Designing a minibinder for PqiC

The site on PqiC, a membrane integrity-associated transporter subunit from Undibacterium, mixes aromatic rings, charged groups and exposed loop backbone. A binder has to cover its greasy patches while giving any buried polar group a partner. All structures and binding effects here are computed predictions, not measurements.

Target sequence: MFSILSADFPKNVSSRHLRQTMFGLLTLFAVISISACSSNPTPVKQQFDLGPVVAAQIKQVTPAPASLRFVLADIQASTALDSQAMLYRLQYDNAQQLKAYAYARWSMPPAQLIQQRIKQQVSAAGGLVLQRNQASADIPLLQLELDEFSQVFSSVSNSHVQLNMRALMSKAGKVLRHRQFQIQLPAGNDAAAGAHAMQQAVDQLILELQQDILQLN

Starting binder: SLEEIRRRVVRRLPRILERYERNIPHYAFKAAGVPIIVIIDDDILKVYDAKTLKYLFSMSVEEAMKEYREWLASGEEDEEDEEEDEGERR

Predicted complex (target, then binder):
Amino acid sequence: MFSILSADFPKNVSSRHLRQTMFGLLTLFAVISISACSSNPTPVKQQFDLGPVVAAQIKQVTPAPASLRFVLADIQASTALDSQAMLYRLQYDNAQQLKAYAYARWSMPPAQLIQQRIKQQVSAAGGLVLQRNQASADIPLLQLELDEFSQVFSSVSNSHVQLNMRALMSKAGKVLRHRQFQIQLPAGNDAAAGAHAMQQAVDQLILELQQDILQLN
Amino acid sequence: SLEEIRRRVVRRLPRILERYERNIPHYAFKAAGVPIIVIIDDDILKVYDAKTLKYLFSMSVEEAMKEYREWLASGEEDEEDEEEDEGERR
Repeated sequence: MFSILSADFPKNVSSRHLRQTMFGLLTLFAVISISACSSNPTPVKQQFDLGPVVAAQIKQVTPAPASLRFVLADIQASTALDSQAMLYRLQYDNAQQLKAYAYARWSMPPAQLIQQRIKQQVSAAGGLVLQRNQASADIPLLQLELDEFSQVFSSVSNSHVQLNMRALMSKAGKVLRHRQFQIQLPAGNDAAAGAHAMQQAVDQLILELQQDILQLN
Repeated sequence: SLEEIRRRVVRRLPRILERYERNIPHYAFKAAGVPIIVIIDDDILKVYDAKTLKYLFSMSVEEAMKEYREWLASGEEDEEDEEEDEGERR
């Protein structure tokens, strides 16, 4: 099998053709067998994000772009959520256990996905998300903490996504509003369905945040 | 029996792994007349009764794969094992 590669076999034995051929074939079979037996390719992880912003979301806020101006502090999340892992829970196994899909991941950590989505939706609605160094007494500051960002299975056929966030809205150092969001939406039974439902949950949260910010002005 | 259920789970291993590769975090079927749920947790197969949600048993994925390959090499037929128990999963 291997006279074929970089190895030269000795010449000049008449049964050598059979031995060399048999040895070369055996070596080739061994290499093929080893490669076939050890060829467990690492499965490619699917990457997910929250998808493109759709026109229906833009229409919901269009009439009030000048009032939709605020500073967004970097969204804080626990260490468990500070990764690209797509997390789920099996309530029938252990509701306290976070598991990660082995073959799916977020394109970036959830807090960053949400922060990017807020900026995109606010800008598309004609508003403005400002940097922290642009804060002033007349511009609200929005501070967000991400507490839950997972898919939860109550059975093999029933799942939902859970999105929990806390929001603190302040102006000139005074707290004007604080909210606790706990959004559950039904999801299908795999990671892709979880990502789809989570996008819907995030968009619902962002719409509510925008409405809260508009009420501060 | 639990041993019969365990053997049925082993014989389903390629389907169980394929679903996990498709990002479906559980596999349910009727094994030896018992509806069960199989999950994978840190390279361990965990098996539950689907009606009561009670834990039945565990085995490592590595041990299950070895046993699956031994069963496959023995030449026993799939049809004998699966048609009564495997038609339940959808």

Every swap is in the 90-residue binder. Each variant is compared with the baseline, the best design so far, and its swaps carry forward only where stated.

1. Q: Is H26S+L53G predicted to be a gain, a loss or a wash?

A: A loss. Binder loop residue His26 hydrogen-bonds to target Tyr92 and the Val156 backbone, and rests against Phe153 and Val156. Serine keeps only the Tyr92 bond. In another loop, glycine gives up binder Leu53's contact with Tyr92. Both swaps uncover nonpolar surface, so either could be responsible.

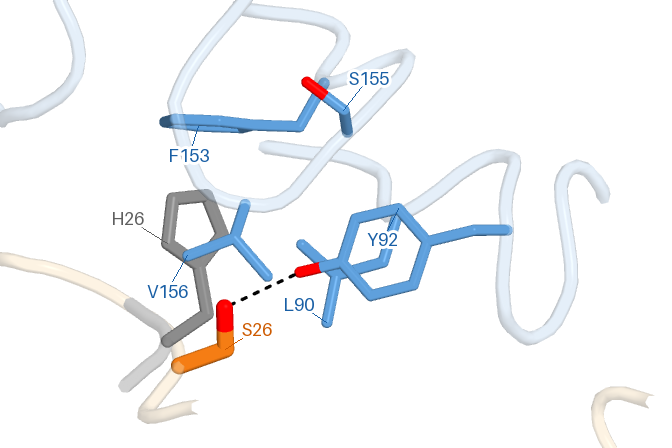
H26S near target Tyr92, Phe153 and Val156, with the old side chain gray, the new one orange and target residues blue. These views use one predicted model apiece and draw its polar contacts as dashes; the text counts only contacts that most of the models share.

2. Q: Could you say whether N23W+D41Y is predicted to favor binding?

A: No, it is strongly unfavorable. Binder loop residue Asn23 nestles against target Tyr101, Tyr103 and Ala191, hydrogen-bonding to Gln46 and the Tyr103 and Ala191 backbones. Binder Asp41, on the second strand, pairs with target Gln97 and Lys99. Bulky rings may disrupt both networks, but the variant has no reliable placement to inspect.

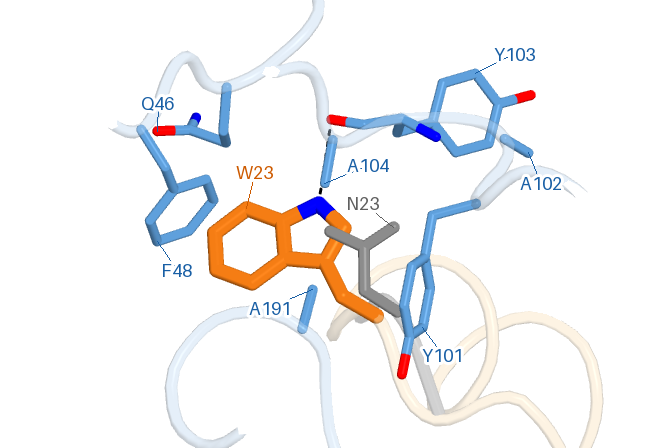
N23W beside target Gln46, Tyr101, Tyr103 and Ala191.

3. Q: Does E21L+N23E help or hurt predicted binding?

A: It hurts badly. On the first helix, Leu21 lies against target Tyr103 as glutamate did. Binder Glu23 gains backbone bonds to target Ala102 and Ala104 but loses Gln46, and the binder shifts. A longer, charged side chain may fit this niche poorly, though neither swap is tested alone.

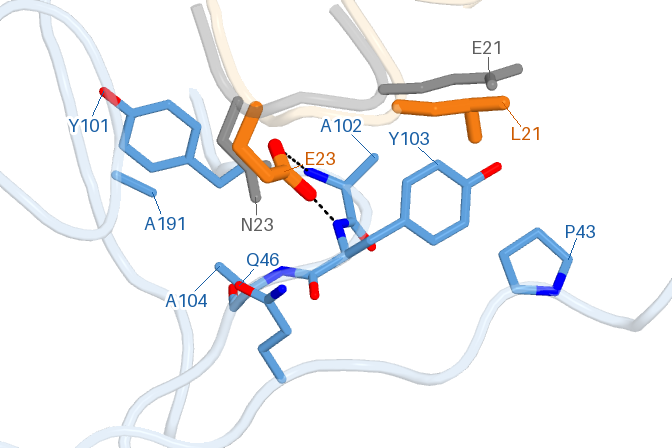
N23E and E21L near target Gln46, Tyr103 and Ala104.

4. Q: What is the forecast for H26R+A28G: gain, loss or wash?

A: A large loss. Binder Arg26 keeps target Phe153 and Val156 and reaches Asn189 and the Ser155 backbone, but drops the Tyr92 bond. On the first strand, glycine removes binder Ala28's faint contact with Val156. The missing bond, arginine's bulk or a floppier strand could each contribute.

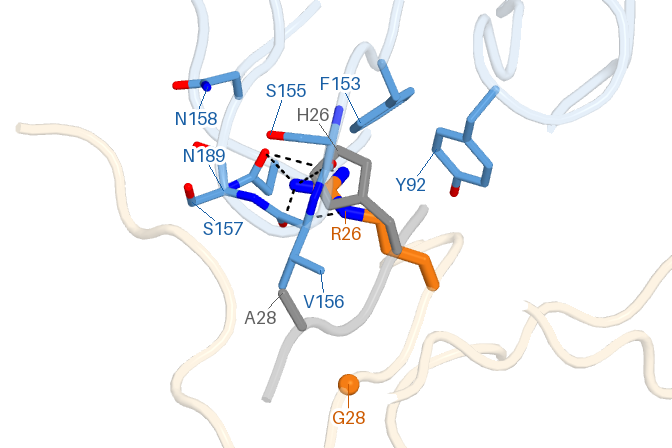
H26R and A28G near target Tyr92, Ser155, Val156 and Asn189.

5. Q: Is I24S+H26L expected to be a favorable change?

A: No, unfavorable. Binder Ser24 bonds to the target Asn189 backbone, where isoleucine only grazed the surface. Leu26 still covers target Phe153 and Val156 but cannot make histidine's hydrogen bonds, and binder Asp41 loses target Gln97. Nonpolar contact alone may be insufficient at position 26.

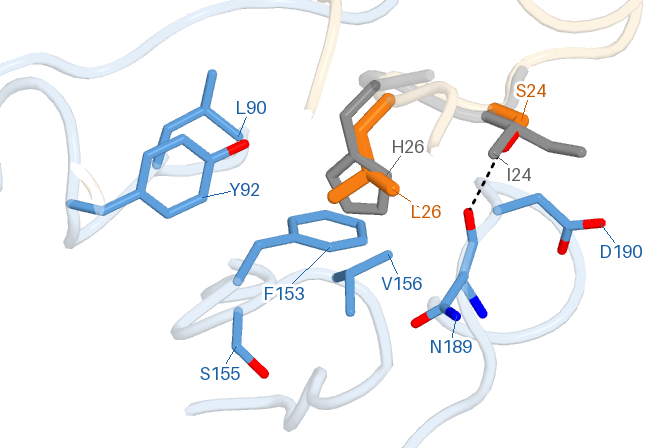
H26L and I24S near target Phe153, Val156 and Asn189.

6. Q: Does R19F+R22H help or hurt in the prediction?

A: Neither. Both sit on the binder's first helix. Position 19 has no lasting target contact with either side chain, and His22 gives up only arginine's brush with target Asp190.

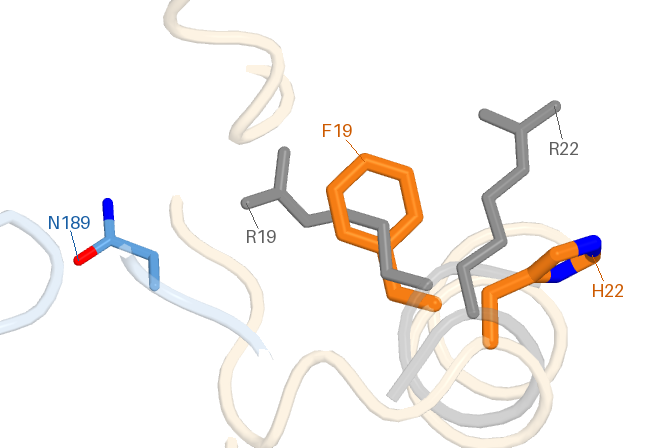
R22H and R19F with target Asn189.

7. Q: A quick check on N23Y+D41Y: predicted gain, loss or wash?

A: A large loss. Binder Tyr23 merely skims target Asp190, abandoning asparagine's whole network, while Tyr41 hardly reaches target Gln97 and Lys99. The rings seem unable to replace the short polar groups, though their separate costs are unknown.

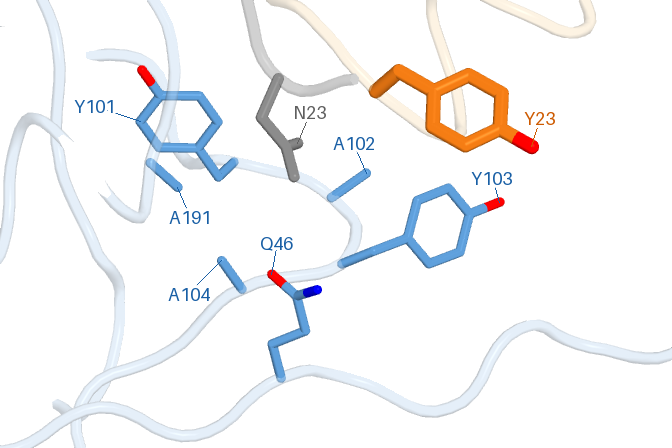
N23Y beside target Gln46, Tyr101, Tyr103 and Ala191.

8. Q: Would R19I+A28E be favorable for predicted binding?

A: It is neutral. Binder position 19 still makes no steady contact, and Glu28 grazes target Val156 as alanine did. The new charge apparently stays at the rim, where water can reach it.

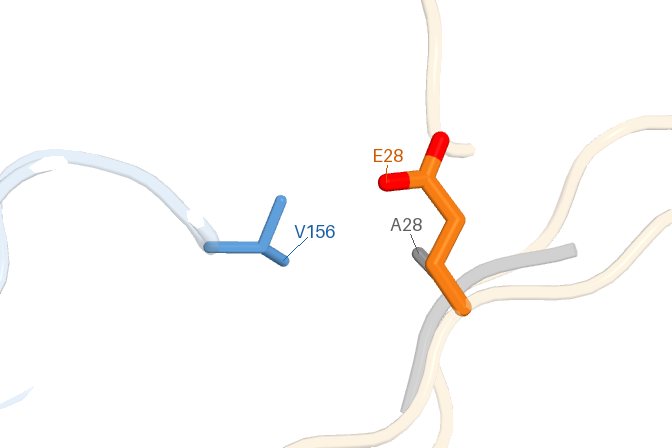
A28E beside target Val156.

9. Q: Is D41N+K46D predicted to help or hurt?

A: Neither. Binder Asn41 replaces the salt bridge to target Lys99 with a hydrogen bond and loses Gln97, but no longer puts a negative charge near target Asp93. On the third strand, Asp46 loses lysine's slight contact with Asp93. Lost attraction and relieved repulsion may cancel.

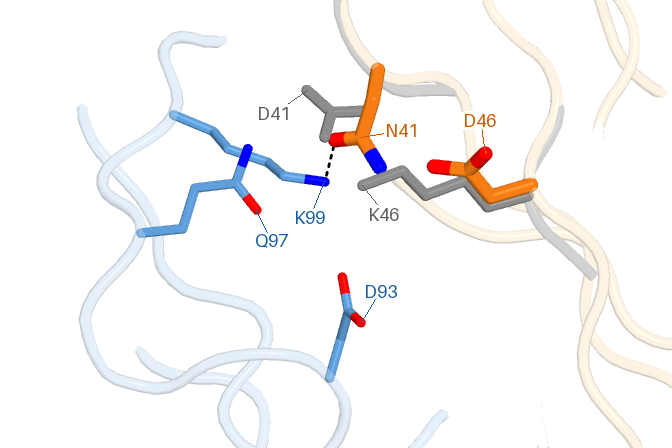
D41N and K46D near target Asp93, Gln97 and Lys99.

10. Q: Does R22I+D41V come out as a computed gain, loss or wash?

A: A loss. Binder Val41 touches target Lys99 but cannot bond to it or to Gln97. Ile22 loses a marginal contact with target Asp190, and binder His26 loses its bond to target Tyr92. Since histidine is tolerated at 22, the missing polar group at 41 is the likelier cause.

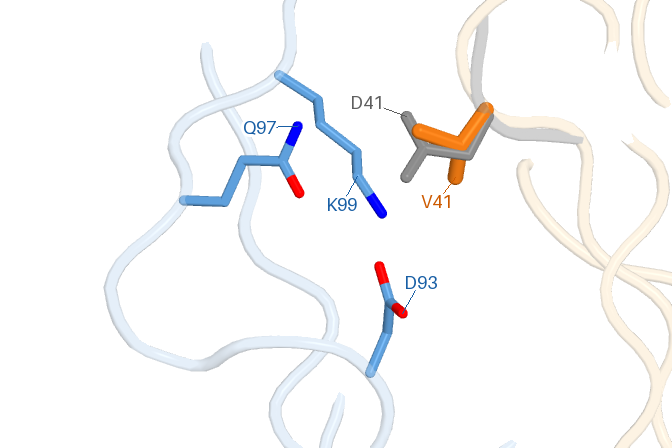
D41V near target Asp93, Gln97 and Lys99, with the old binder overlaid on the new pose.

11. Q: Could you say whether R19A+H26N is predicted to be favorable?

A: Yes, and this variant becomes the baseline. Binder Asn26 keeps the target Tyr92 bond and Val156 contact, gives up Phe153, and bonds to the backbone of Ser155 instead of Val156. Binder Tyr48 gains contact with Tyr92, while Asp41 loses target Gln97. Ala19 makes no steady contact, so the compact amide probably explains the gain. Unlike serine, arginine or leucine, it both bonds to Tyr92 and covers Val156.

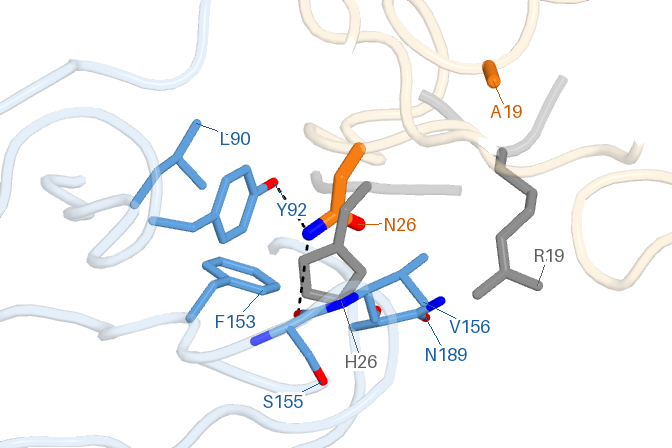
H26N and R19A with target Tyr92, Phe153, Ser155 and Val156.

12. Q: Does N23V+N26A help or hurt the modelled binding?

A: It hurts badly, leaving no trustworthy binding arrangement. Neither side chain can hydrogen-bond, so the binder presumably loses its links to target Gln46 and Tyr92 together.

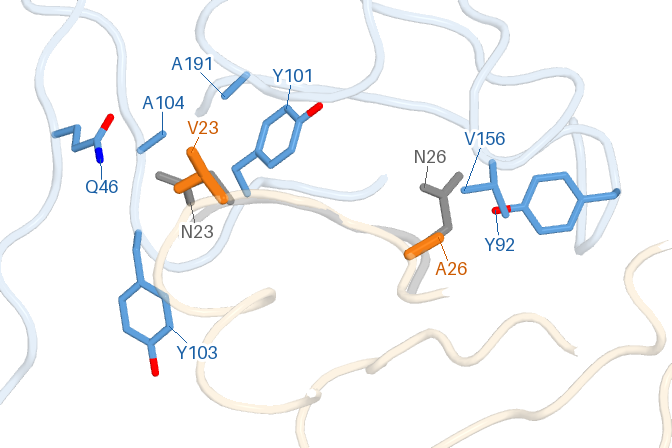
N23V and N26A near target Gln46, Tyr92, Tyr103 and Val156.

13. Q: What is predicted for E21Y+P25K: gain, loss or wash?

A: A large loss. In the baseline, binder Glu21 touches target Pro43 and Tyr103, while Pro25 sits among target Tyr88, Tyr101 and Phe153. Lysine would bring charge into that aromatic cluster and loosen the loop. This is a plausible cause, but the variant's placement is too uncertain to tell, and Tyr21 may contribute.

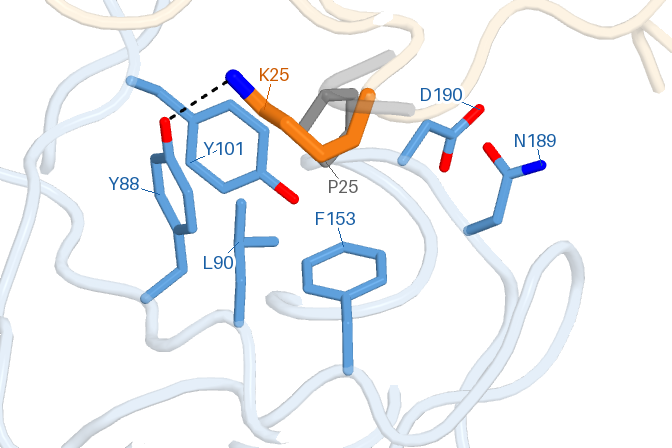
P25K among target Tyr88, Tyr101 and Phe153.

14. Q: Is A28L+Y48F a favorable change in the prediction?

A: It is neutral, though the binder shifts. Leu28 touches target Val156 as alanine did. On the third strand, binder Phe48 still lies against target Tyr92 and Asp93 but lacks tyrosine's hydrogen bond to Asp93, suggesting that bond is dispensable.

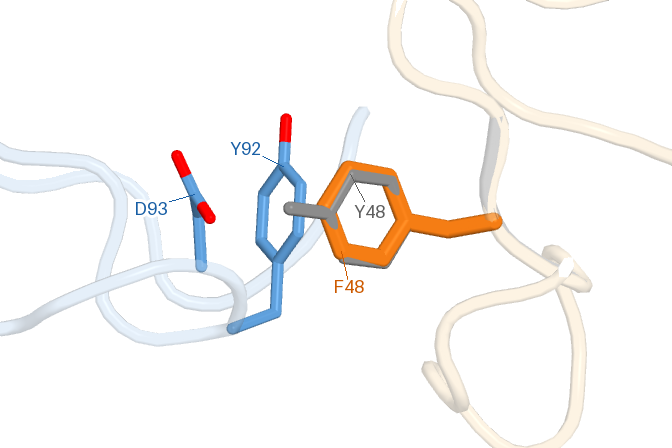
Y48F near target Tyr92 and Asp93, with the old binder overlaid on the new pose.

15. Q: Is Y48L+L53Y expected to help or hurt?

A: It helps, and this variant becomes the baseline. Binder Leu48 keeps contact with target Tyr92 and Asp93 without the hydrogen bond, while Tyr53 takes over leucine's contact with Tyr92. As the binder shifts, its Ile39 leaves Tyr92, and its Asp41 regains target Gln97 but parts from Lys99 and the like-charged Asp93. The pair may fit better around Tyr92, but the contacts do not single out either swap.

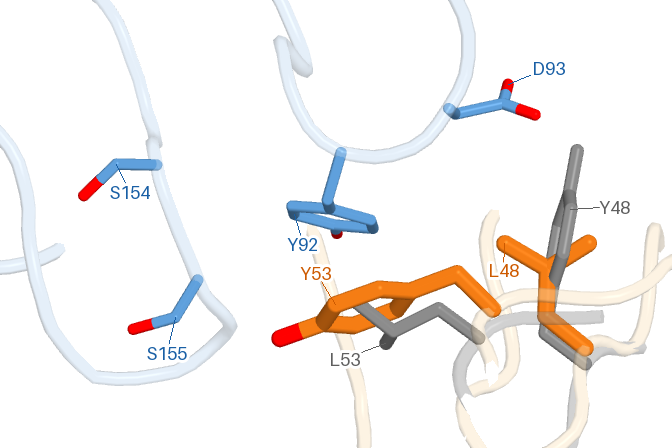
Y48L and L53Y near target Tyr92 and Asp93, with the old binder overlaid on the new pose.

16. Q: A quick check on D41E+G75D: predicted gain, loss or wash?

A: A wash, with another shift in position. The longer binder Glu41 trades the target Gln97 bond for a salt bridge to Lys99, but also nears Asp93, which may offset the benefit. Position 75, on the second helix, has no steady contact either way.

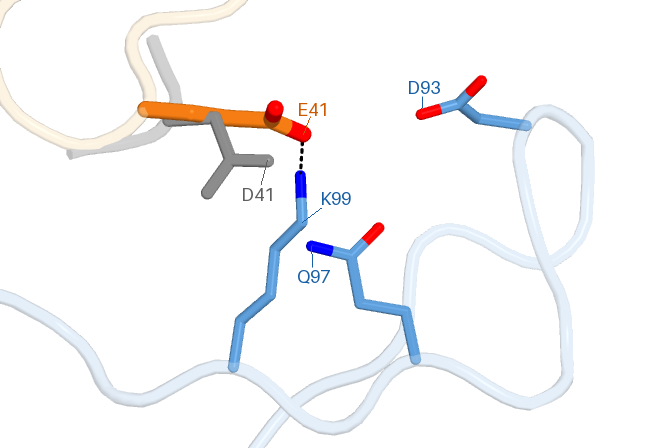
D41E near target Asp93, Gln97 and Lys99.

17. Q: Would R11E+E79I be favorable for predicted binding?

A: It is neutral. The binder shifts, but these positions, on its first and third helices, make no lasting target contact before or after.

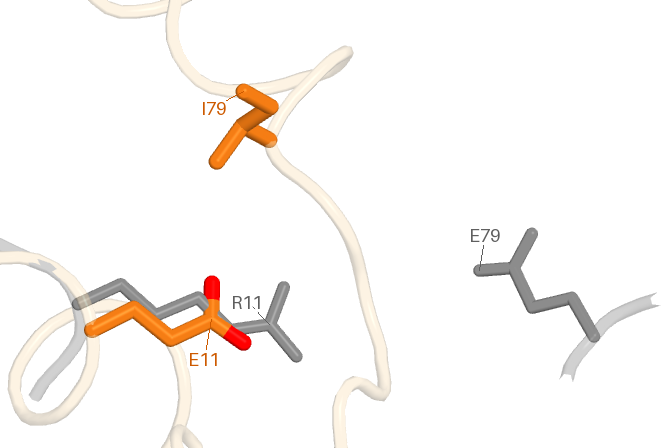
E79I and R11E, with the old binder overlaid on the new pose and no target residue near enough to draw.

The best design is variant 15, carrying R19A+H26N+Y48L+L53Y. It is predicted to bind far better than the start, with a confidently modelled interface.

Final binder: SLEEIRRRVVRRLPRILEAYERNIPNYAFKAAGVPIIVIIDDDILKVLDAKTYKYLFSMSVEEAMKEYREWLASGEEDEEDEEEDEGERR

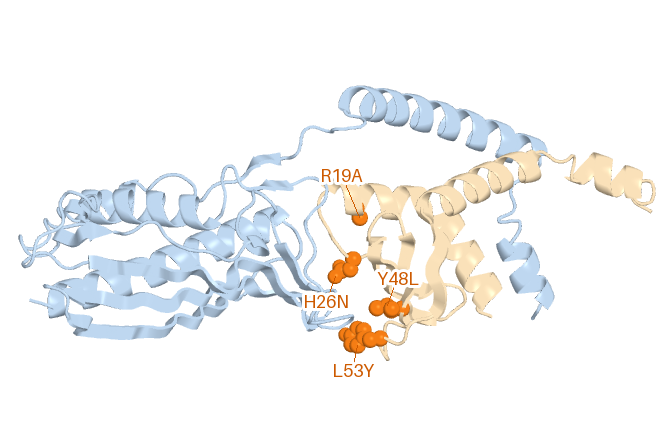
The final complex, with the target pale blue, the binder pale orange and side chains changed from the start as orange spheres.

What does this target want? The predictions favor a compact, mostly polar binder loop. Asn23 bonds to target Gln46 and nearby backbone, Pro25 fills the cluster of Tyr88, Tyr101 and Phe153, and Asn26 bonds to Tyr92 while covering Val156. Binder Tyr20 and Glu21 support it against target Tyr103.

They also favor hydrophobic cover around target Tyr92 from binder Ile37, Leu48 and Tyr53, with Ile39 on target Leu90. Binder position 41 suits a polar group, whether aspartate, asparagine or glutamate, that reaches target Gln97 or Lys99. Binder Lys46 forms a salt bridge with target Asp93 in the final model, although an earlier baseline tolerates its replacement.

With the caution that every swap comes paired, the predictions argue against replacing Asn23, putting lysine at 25, using valine or tyrosine at 41, or placing anything at 26 that cannot both bond to Tyr92 and cover Val156. Binder positions 11, 19, 75 and 79 appear to matter little.